# Designing a minibinder for a Clostridiaceae cytidylate kinase family protein

Target, a cytidylate kinase family protein: MKITITGDLYSGKSCLSKSLCSHYGLKIFSAGKLLRKEAESLGMDITEFNKYMDDNNVDMIIDERTREIGRNEENFLFDARLAWYFIEDSINIYLKVNEDIAAERAIKDARGSSETYITKEGALFSIKKRSLVERERFIRLYDADIYNLHNYDIIFDTSFWSREEVLLKVIESIELYRKNYKDSFW

Starting binder: KIKIEYNSETGKIAKEVRENVNNPEKLKKLIEKYKDDPEMLAFVISIIFNYVPKSDKEFRKKLLDMLKELKEKNPGNLYVDFKFDKVLKESK

All structures and binding effects here are computed rather than measured, and may be mistaken.

## The N-terminus and the helical face

Would arginine in place of Ile2 and lysine in place of Tyr51 strengthen the binder's grip? Prediction: no, they weaken it greatly. Ile2 rests against target Leu176, Tyr177 and Asn180, while Tyr51 hydrogen-bonds to target Glu165. The variant cannot be placed reliably, perhaps because a charge suits position 2's largely hydrophobic surroundings poorly.

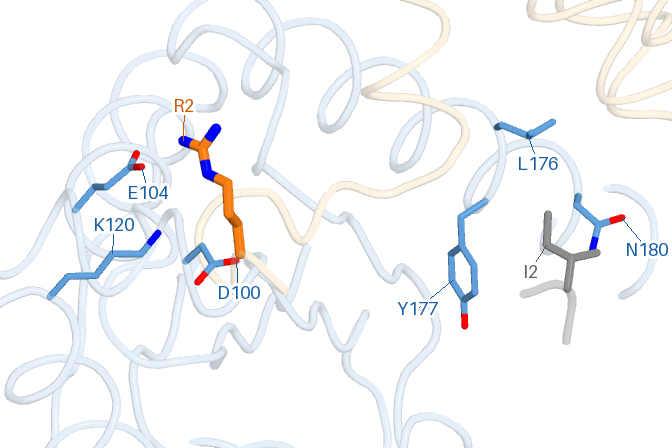
Arginine (orange) in place of Ile2 (gray), overlaid on the earlier pose near target Leu176, Tyr177 and Asn180 (blue). Dashes in these pictures mark polar contacts in a single prediction; a bond that most other predictions lack is treated as absent in the text.

How would the binder fare with leucine in place of Arg18 and alanine in place of Phe82? Prediction: far worse than the start. No dependable pose emerges. Leucine cannot reproduce Arg18's salt bridge to target Glu165 or its hydrogen bond to the Phe160 backbone, and alanine probably falls short of target Glu172 and Leu176.

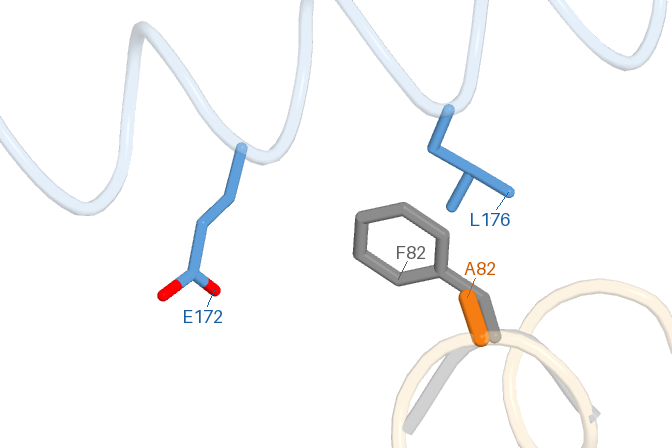
Alanine in place of Phe82, overlaid on the earlier pose beside target Glu172 and Leu176.

Do glutamate in place of Ser8 and phenylalanine in place of Tyr51 improve complementarity? Prediction: yes, binding improves. Ser8 only grazes target Asp157 and Phe160; Glu8 lies against both and hydrogen-bonds to Asn98, possibly offsetting Asp157's like charge. Phe51 gives up the bond to target Glu165, while binder Lys3 gains bonds to the target's His150 and Tyr152 backbones. Neither substitution is isolated, and both enter the current lead.

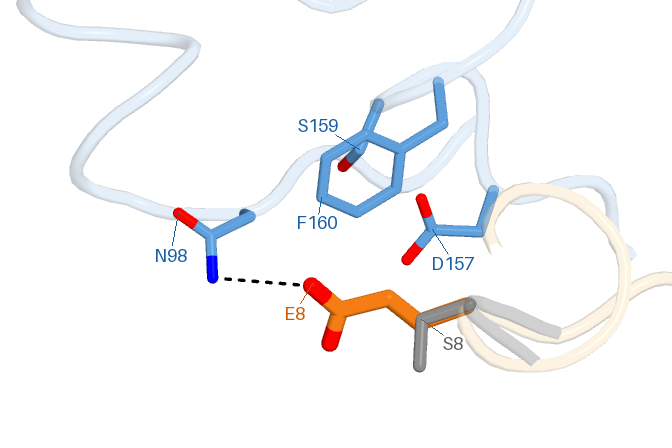
Glutamate in place of Ser8, with target Asn98, Asp157 and Phe160.

## The paired strand and the Trp161 patch

Are arginine in place of Lys1 and lysine in place of Glu5 bad news? Prediction: yes, binding suffers. Lys1 makes a salt bridge to target Asp153 and a hydrogen bond to Tyr177, and Glu5 leans on target Ile155. Neither replacement holds a lasting contact, although arginine preserves the charge.

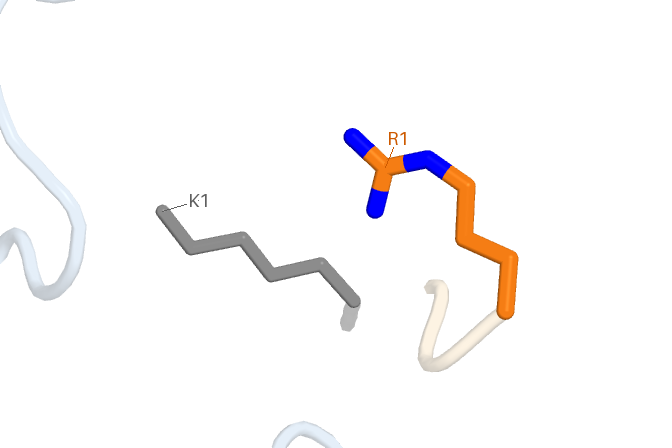
Arginine in place of Lys1, with the old binder overlaid on the new pose.

Is a variant with arginine in place of Lys3 and histidine in place of Phe43 worth synthesizing? Prediction: no, it probably binds far worse. Arg3 trades bonds to the target's His150 and Tyr152 backbones for one to His150 and packing against Asp153 and Ile155. His43 still meets target Trp161, but a smaller, more polar ring may partner it poorly.

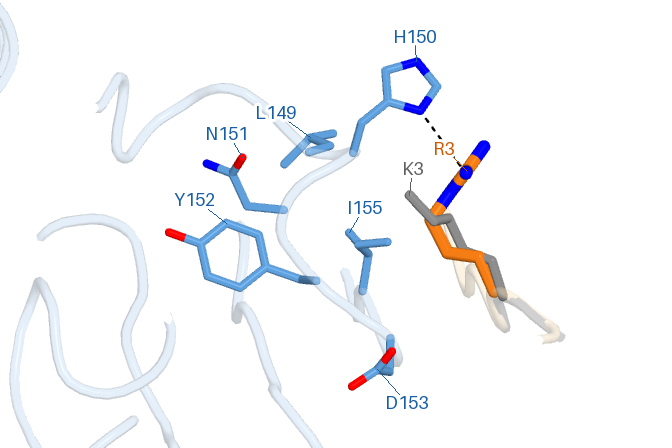
Arginine in place of Lys3, with target His150, Tyr152, Asp153 and Ile155.

Would methionine in place of Ile4 and tyrosine in place of Phe43 tighten the grip? Prediction: no, it loosens sharply. Ile4 pairs its backbone with target Asp153 and Ile155 and nestles among Ile154, Ser173, Leu176 and Tyr177. The variant has no trustworthy pose; losing a branched strand residue or adding a hydroxyl near target Trp161 could be responsible.

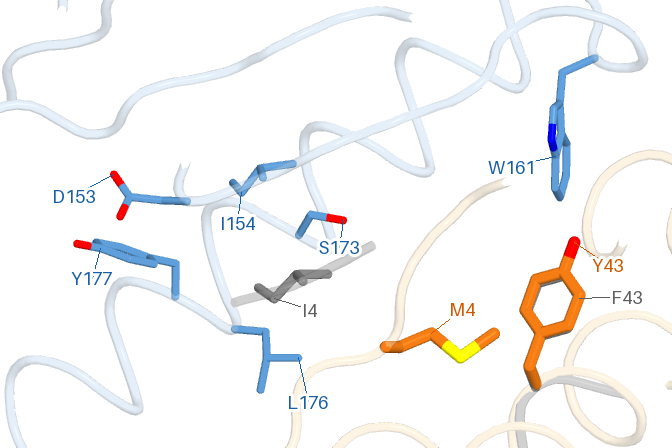
Methionine in place of Ile4 and tyrosine in place of Phe43, overlaid on the earlier pose near target Ile154, Trp161 and Leu176.

How would glutamate in place of Tyr6 and glutamine in place of Ile47 compare with the current lead? Prediction: far worse. Tyr6 pairs with the backbone of target Ile155 and Asp157 and touches Phe156, while Ile47 meets target Trp161. Polar replacements plausibly suit these aromatic neighbours badly, though the variant's placement is uncertain.

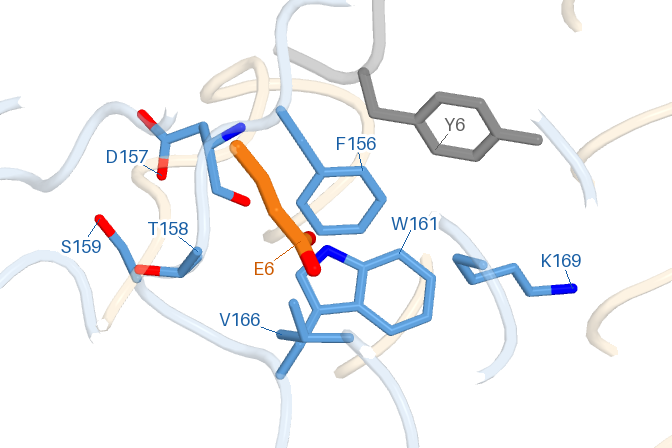
Glutamate in place of Tyr6, overlaid on the earlier pose near target Phe156, Asp157 and Trp161.

## Around the rim

Do glutamine in place of Phe51 and threonine in place of Asp85 improve the fit? Prediction: no, binding worsens greatly. The original residues only brush target Glu165 and Lys179, respectively, so their contacts do not explain why the variant finds no convincing pose.

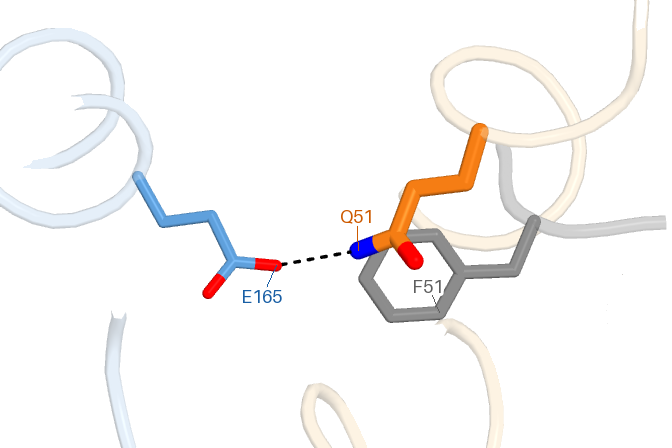
Glutamine in place of Phe51, with target Glu165.

Do phenylalanine in place of Glu8 and tyrosine in place of Phe51 spell trouble? Prediction: yes, binding suffers badly. Phe8 touches target Asp157 but loses Asn98 and Phe160, and the restored Tyr51 finds no stable partner. Since the start also carries Tyr51, position 8 seems the likelier cause.

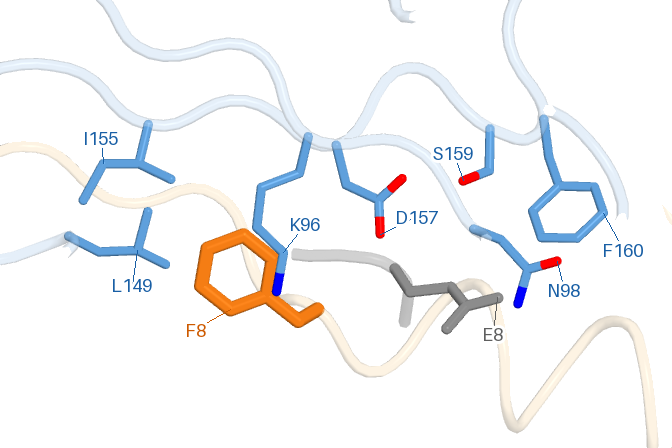
Phenylalanine in place of Glu8, with target Asn98, Asp157 and Phe160.

Are leucine in place of Ile2 and methionine in place of Glu5 worth making? Prediction: no, binding is probably weaker. Leu2 loses target Tyr177, and Met5 loses target Ile155. Despite extra packing elsewhere, binder Lys3 and Ile4 shed hydrogen bonds to the target backbone, suggesting a frayed strand pairing.

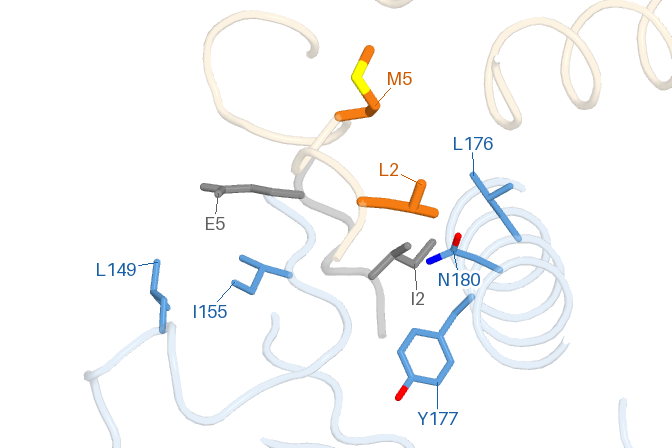
Leucine in place of Ile2 and methionine in place of Glu5, with target Ile155, Leu176 and Tyr177.

Would leucine in place of Lys1 and tyrosine in place of Gly11 strengthen the hold? Prediction: no, it weakens greatly. The binder shifts, and position 1 leaves target Asp153 and Tyr177 for the backbones of Met53 and Asn56. Gly11 skims target Phe160 and Trp161, where tyrosine may lack room; Tyr11 ends up just grazing target Arg135.

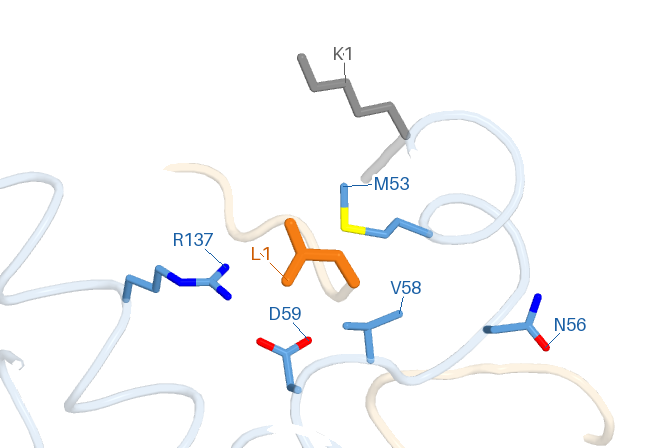
Leucine in place of Lys1 near target Met53 and Asn56, with the old binder overlaid on the new pose.

How would the binder do with phenylalanine in place of Ile2 and glutamine in place of Gly11? Prediction: far worse than the current lead. Both add bulk, beside target Leu176 and Trp161 respectively, but without a reliable pose, crowding remains a guess.

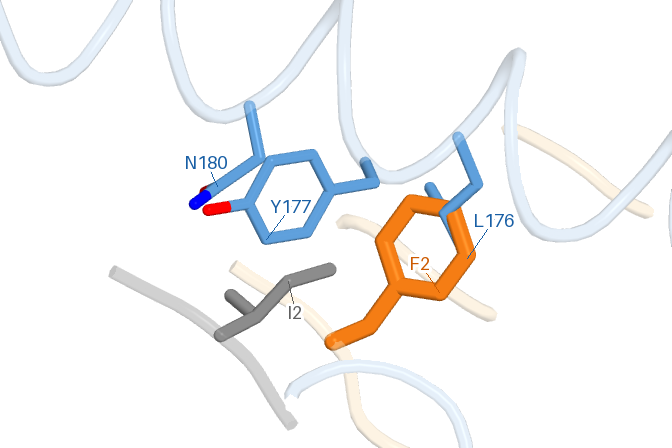
Phenylalanine in place of Ile2, overlaid on the earlier pose beside target Leu176, Tyr177 and Asn180.

Do proline in place of Glu8 and glutamine in place of Tyr79 make a better match? Prediction: no, binding worsens sharply. No clear pose emerges. Proline cannot supply Glu8's hydrogen bond to target Asn98, and glutamine probably covers target Leu176 less well than Tyr79's ring.

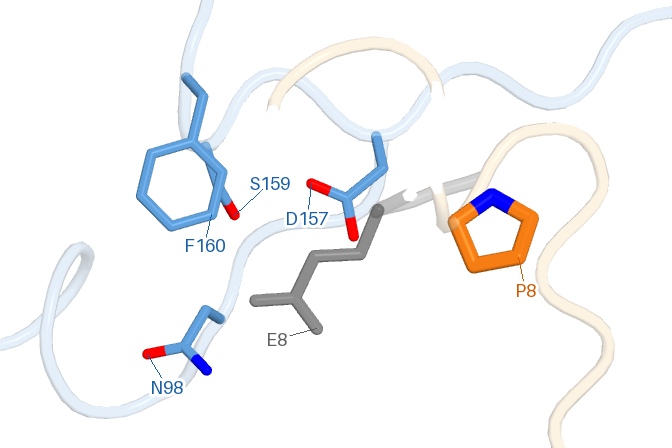
Proline in place of Glu8, overlaid on the earlier pose near target Asn98, Asp157 and Phe160.

## The strand and its flanking contacts

Are arginine in place of Lys3 and valine in place of Glu5 bad news? Prediction: no, binding rises. Arg3 keeps the bonds to the target's His150 and Tyr152 backbones, adds another to His150, and lies against His150 and Ile155. Val5 retains the contact with target Ile155, plausibly a good partner for a hydrophobic, strand-favoring residue. Both substitutions join the current lead.

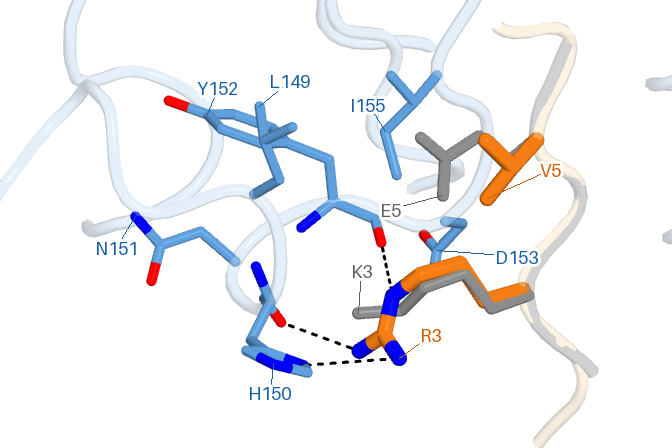
Arginine in place of Lys3 and valine in place of Glu5, with target His150, Tyr152 and Ile155.

Do histidine in place of Phe43 and proline in place of Leu78 merit synthesis? Prediction: no, the variant probably binds worse. His43 loses steady contact with target Trp161. Pro78 scarcely reaches Leu78's partner, target Asn180, and may also disturb its own helix.

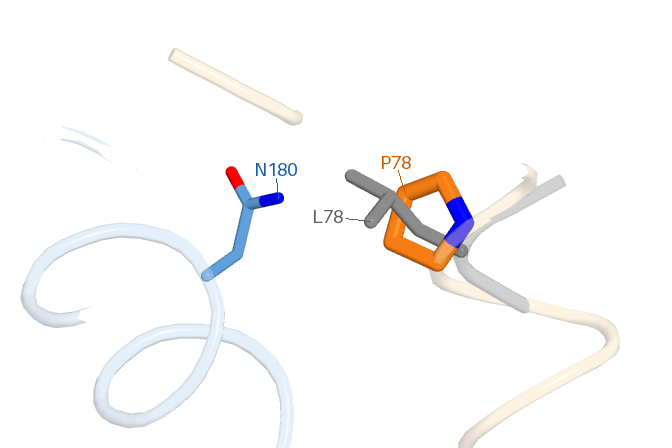
Proline in place of Leu78, with target Asn180.

Would methionine in place of Ile2 and threonine in place of Asn7 firm up the grip? Prediction: no, binding stays roughly level. Met2 keeps target Leu176 and Asn180 but loses Tyr177, while position 7 hardly meets target Asp157 either way. The current lead stays.

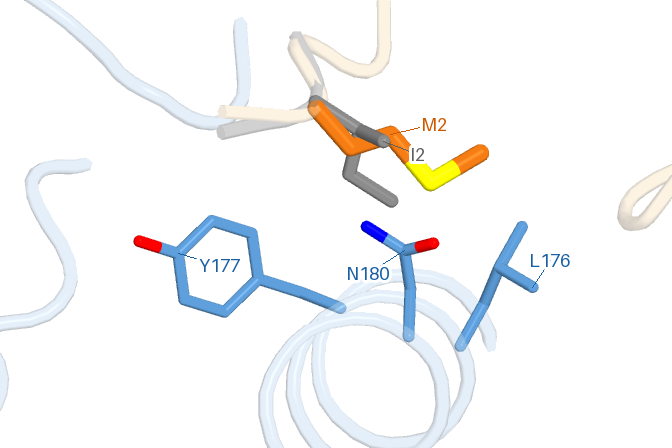
Methionine in place of Ile2, with target Leu176, Tyr177 and Asn180.

How would methionine in place of Ile2 fare alongside proline in place of Val21? Prediction: likely on par with the current lead. Met2 behaves as in the previous step, and loop position 21 has no lasting target contact before or after. Neither substitution is kept.

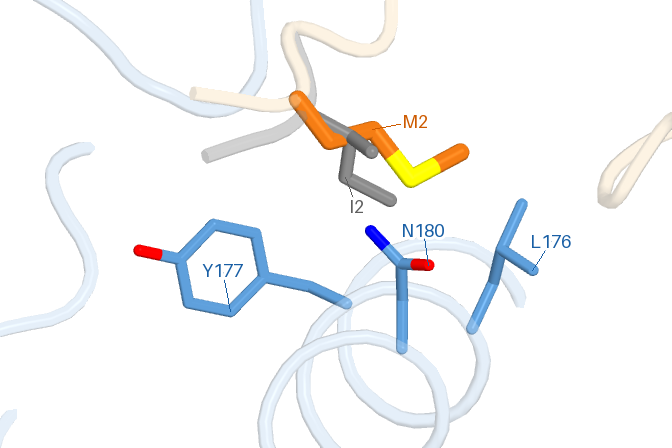
Methionine in place of Ile2, again beside target Leu176, Tyr177 and Asn180.

Do histidine in place of Phe43 and lysine in place of Phe51 improve complementarity? Prediction: no, binding worsens. His43 still meets target Trp161, and Lys51 only skims target Glu165 despite their opposite charges. The contacts explain little, though all three His43 variants fall behind, hinting that this site prefers phenylalanine.

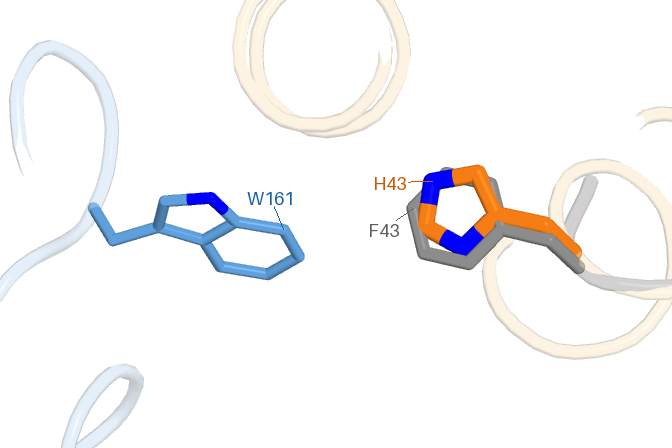
Histidine in place of Phe43, with target Trp161.

## The whole interface

The best design overall, predicted to bind better than the start, carries arginine in place of Lys3, valine in place of Glu5, glutamate in place of Ser8 and phenylalanine in place of Tyr51.

Final binder: KIRIVYNEETGKIAKEVRENVNNPEKLKKLIEKYKDDPEMLAFVISIIFNFVPKSDKEFRKKLLDMLKELKEKNPGNLYVDFKFDKVLKESK

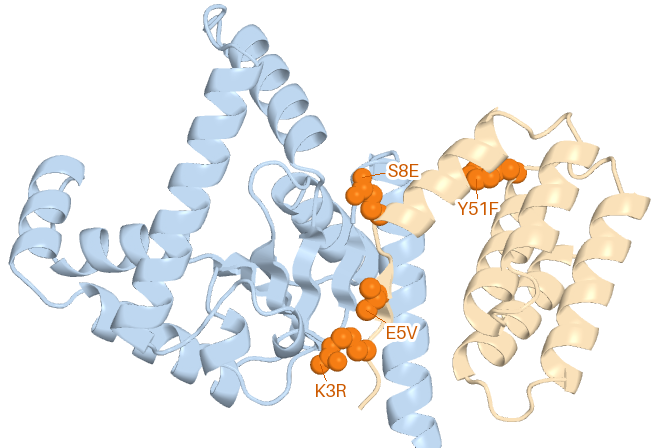
The final complex, with the target pale blue, the binder pale orange and the substituted side chains as orange spheres.

The predictions favor a binder strand whose Ile4 and Tyr6 pair with the backbone of target Asp153, Ile155 and Asp157. Around it, they favor Lys1 near target Asp153, Arg3 with Val5 against target His150 and Ile155, and Glu8 reaching target Asn98.

They also favor hydrophobic cover: binder Ala14, Phe43 and Ile47 on target Trp161, and binder Ile2, Ile4, Tyr79 and Phe82 on target Leu176, with methionine tolerated at position 2. Binder Arg18, Lys83 and Asp85 add modelled salt bridges to target Glu165, Glu172 and Lys179.

Because every step pairs two substitutions, individual blame is tentative. Still, the predictions argue against polar residues at those hydrophobic contacts, bulk at binder Gly11, lysine or glutamine at position 51, and proline in the contacting helices.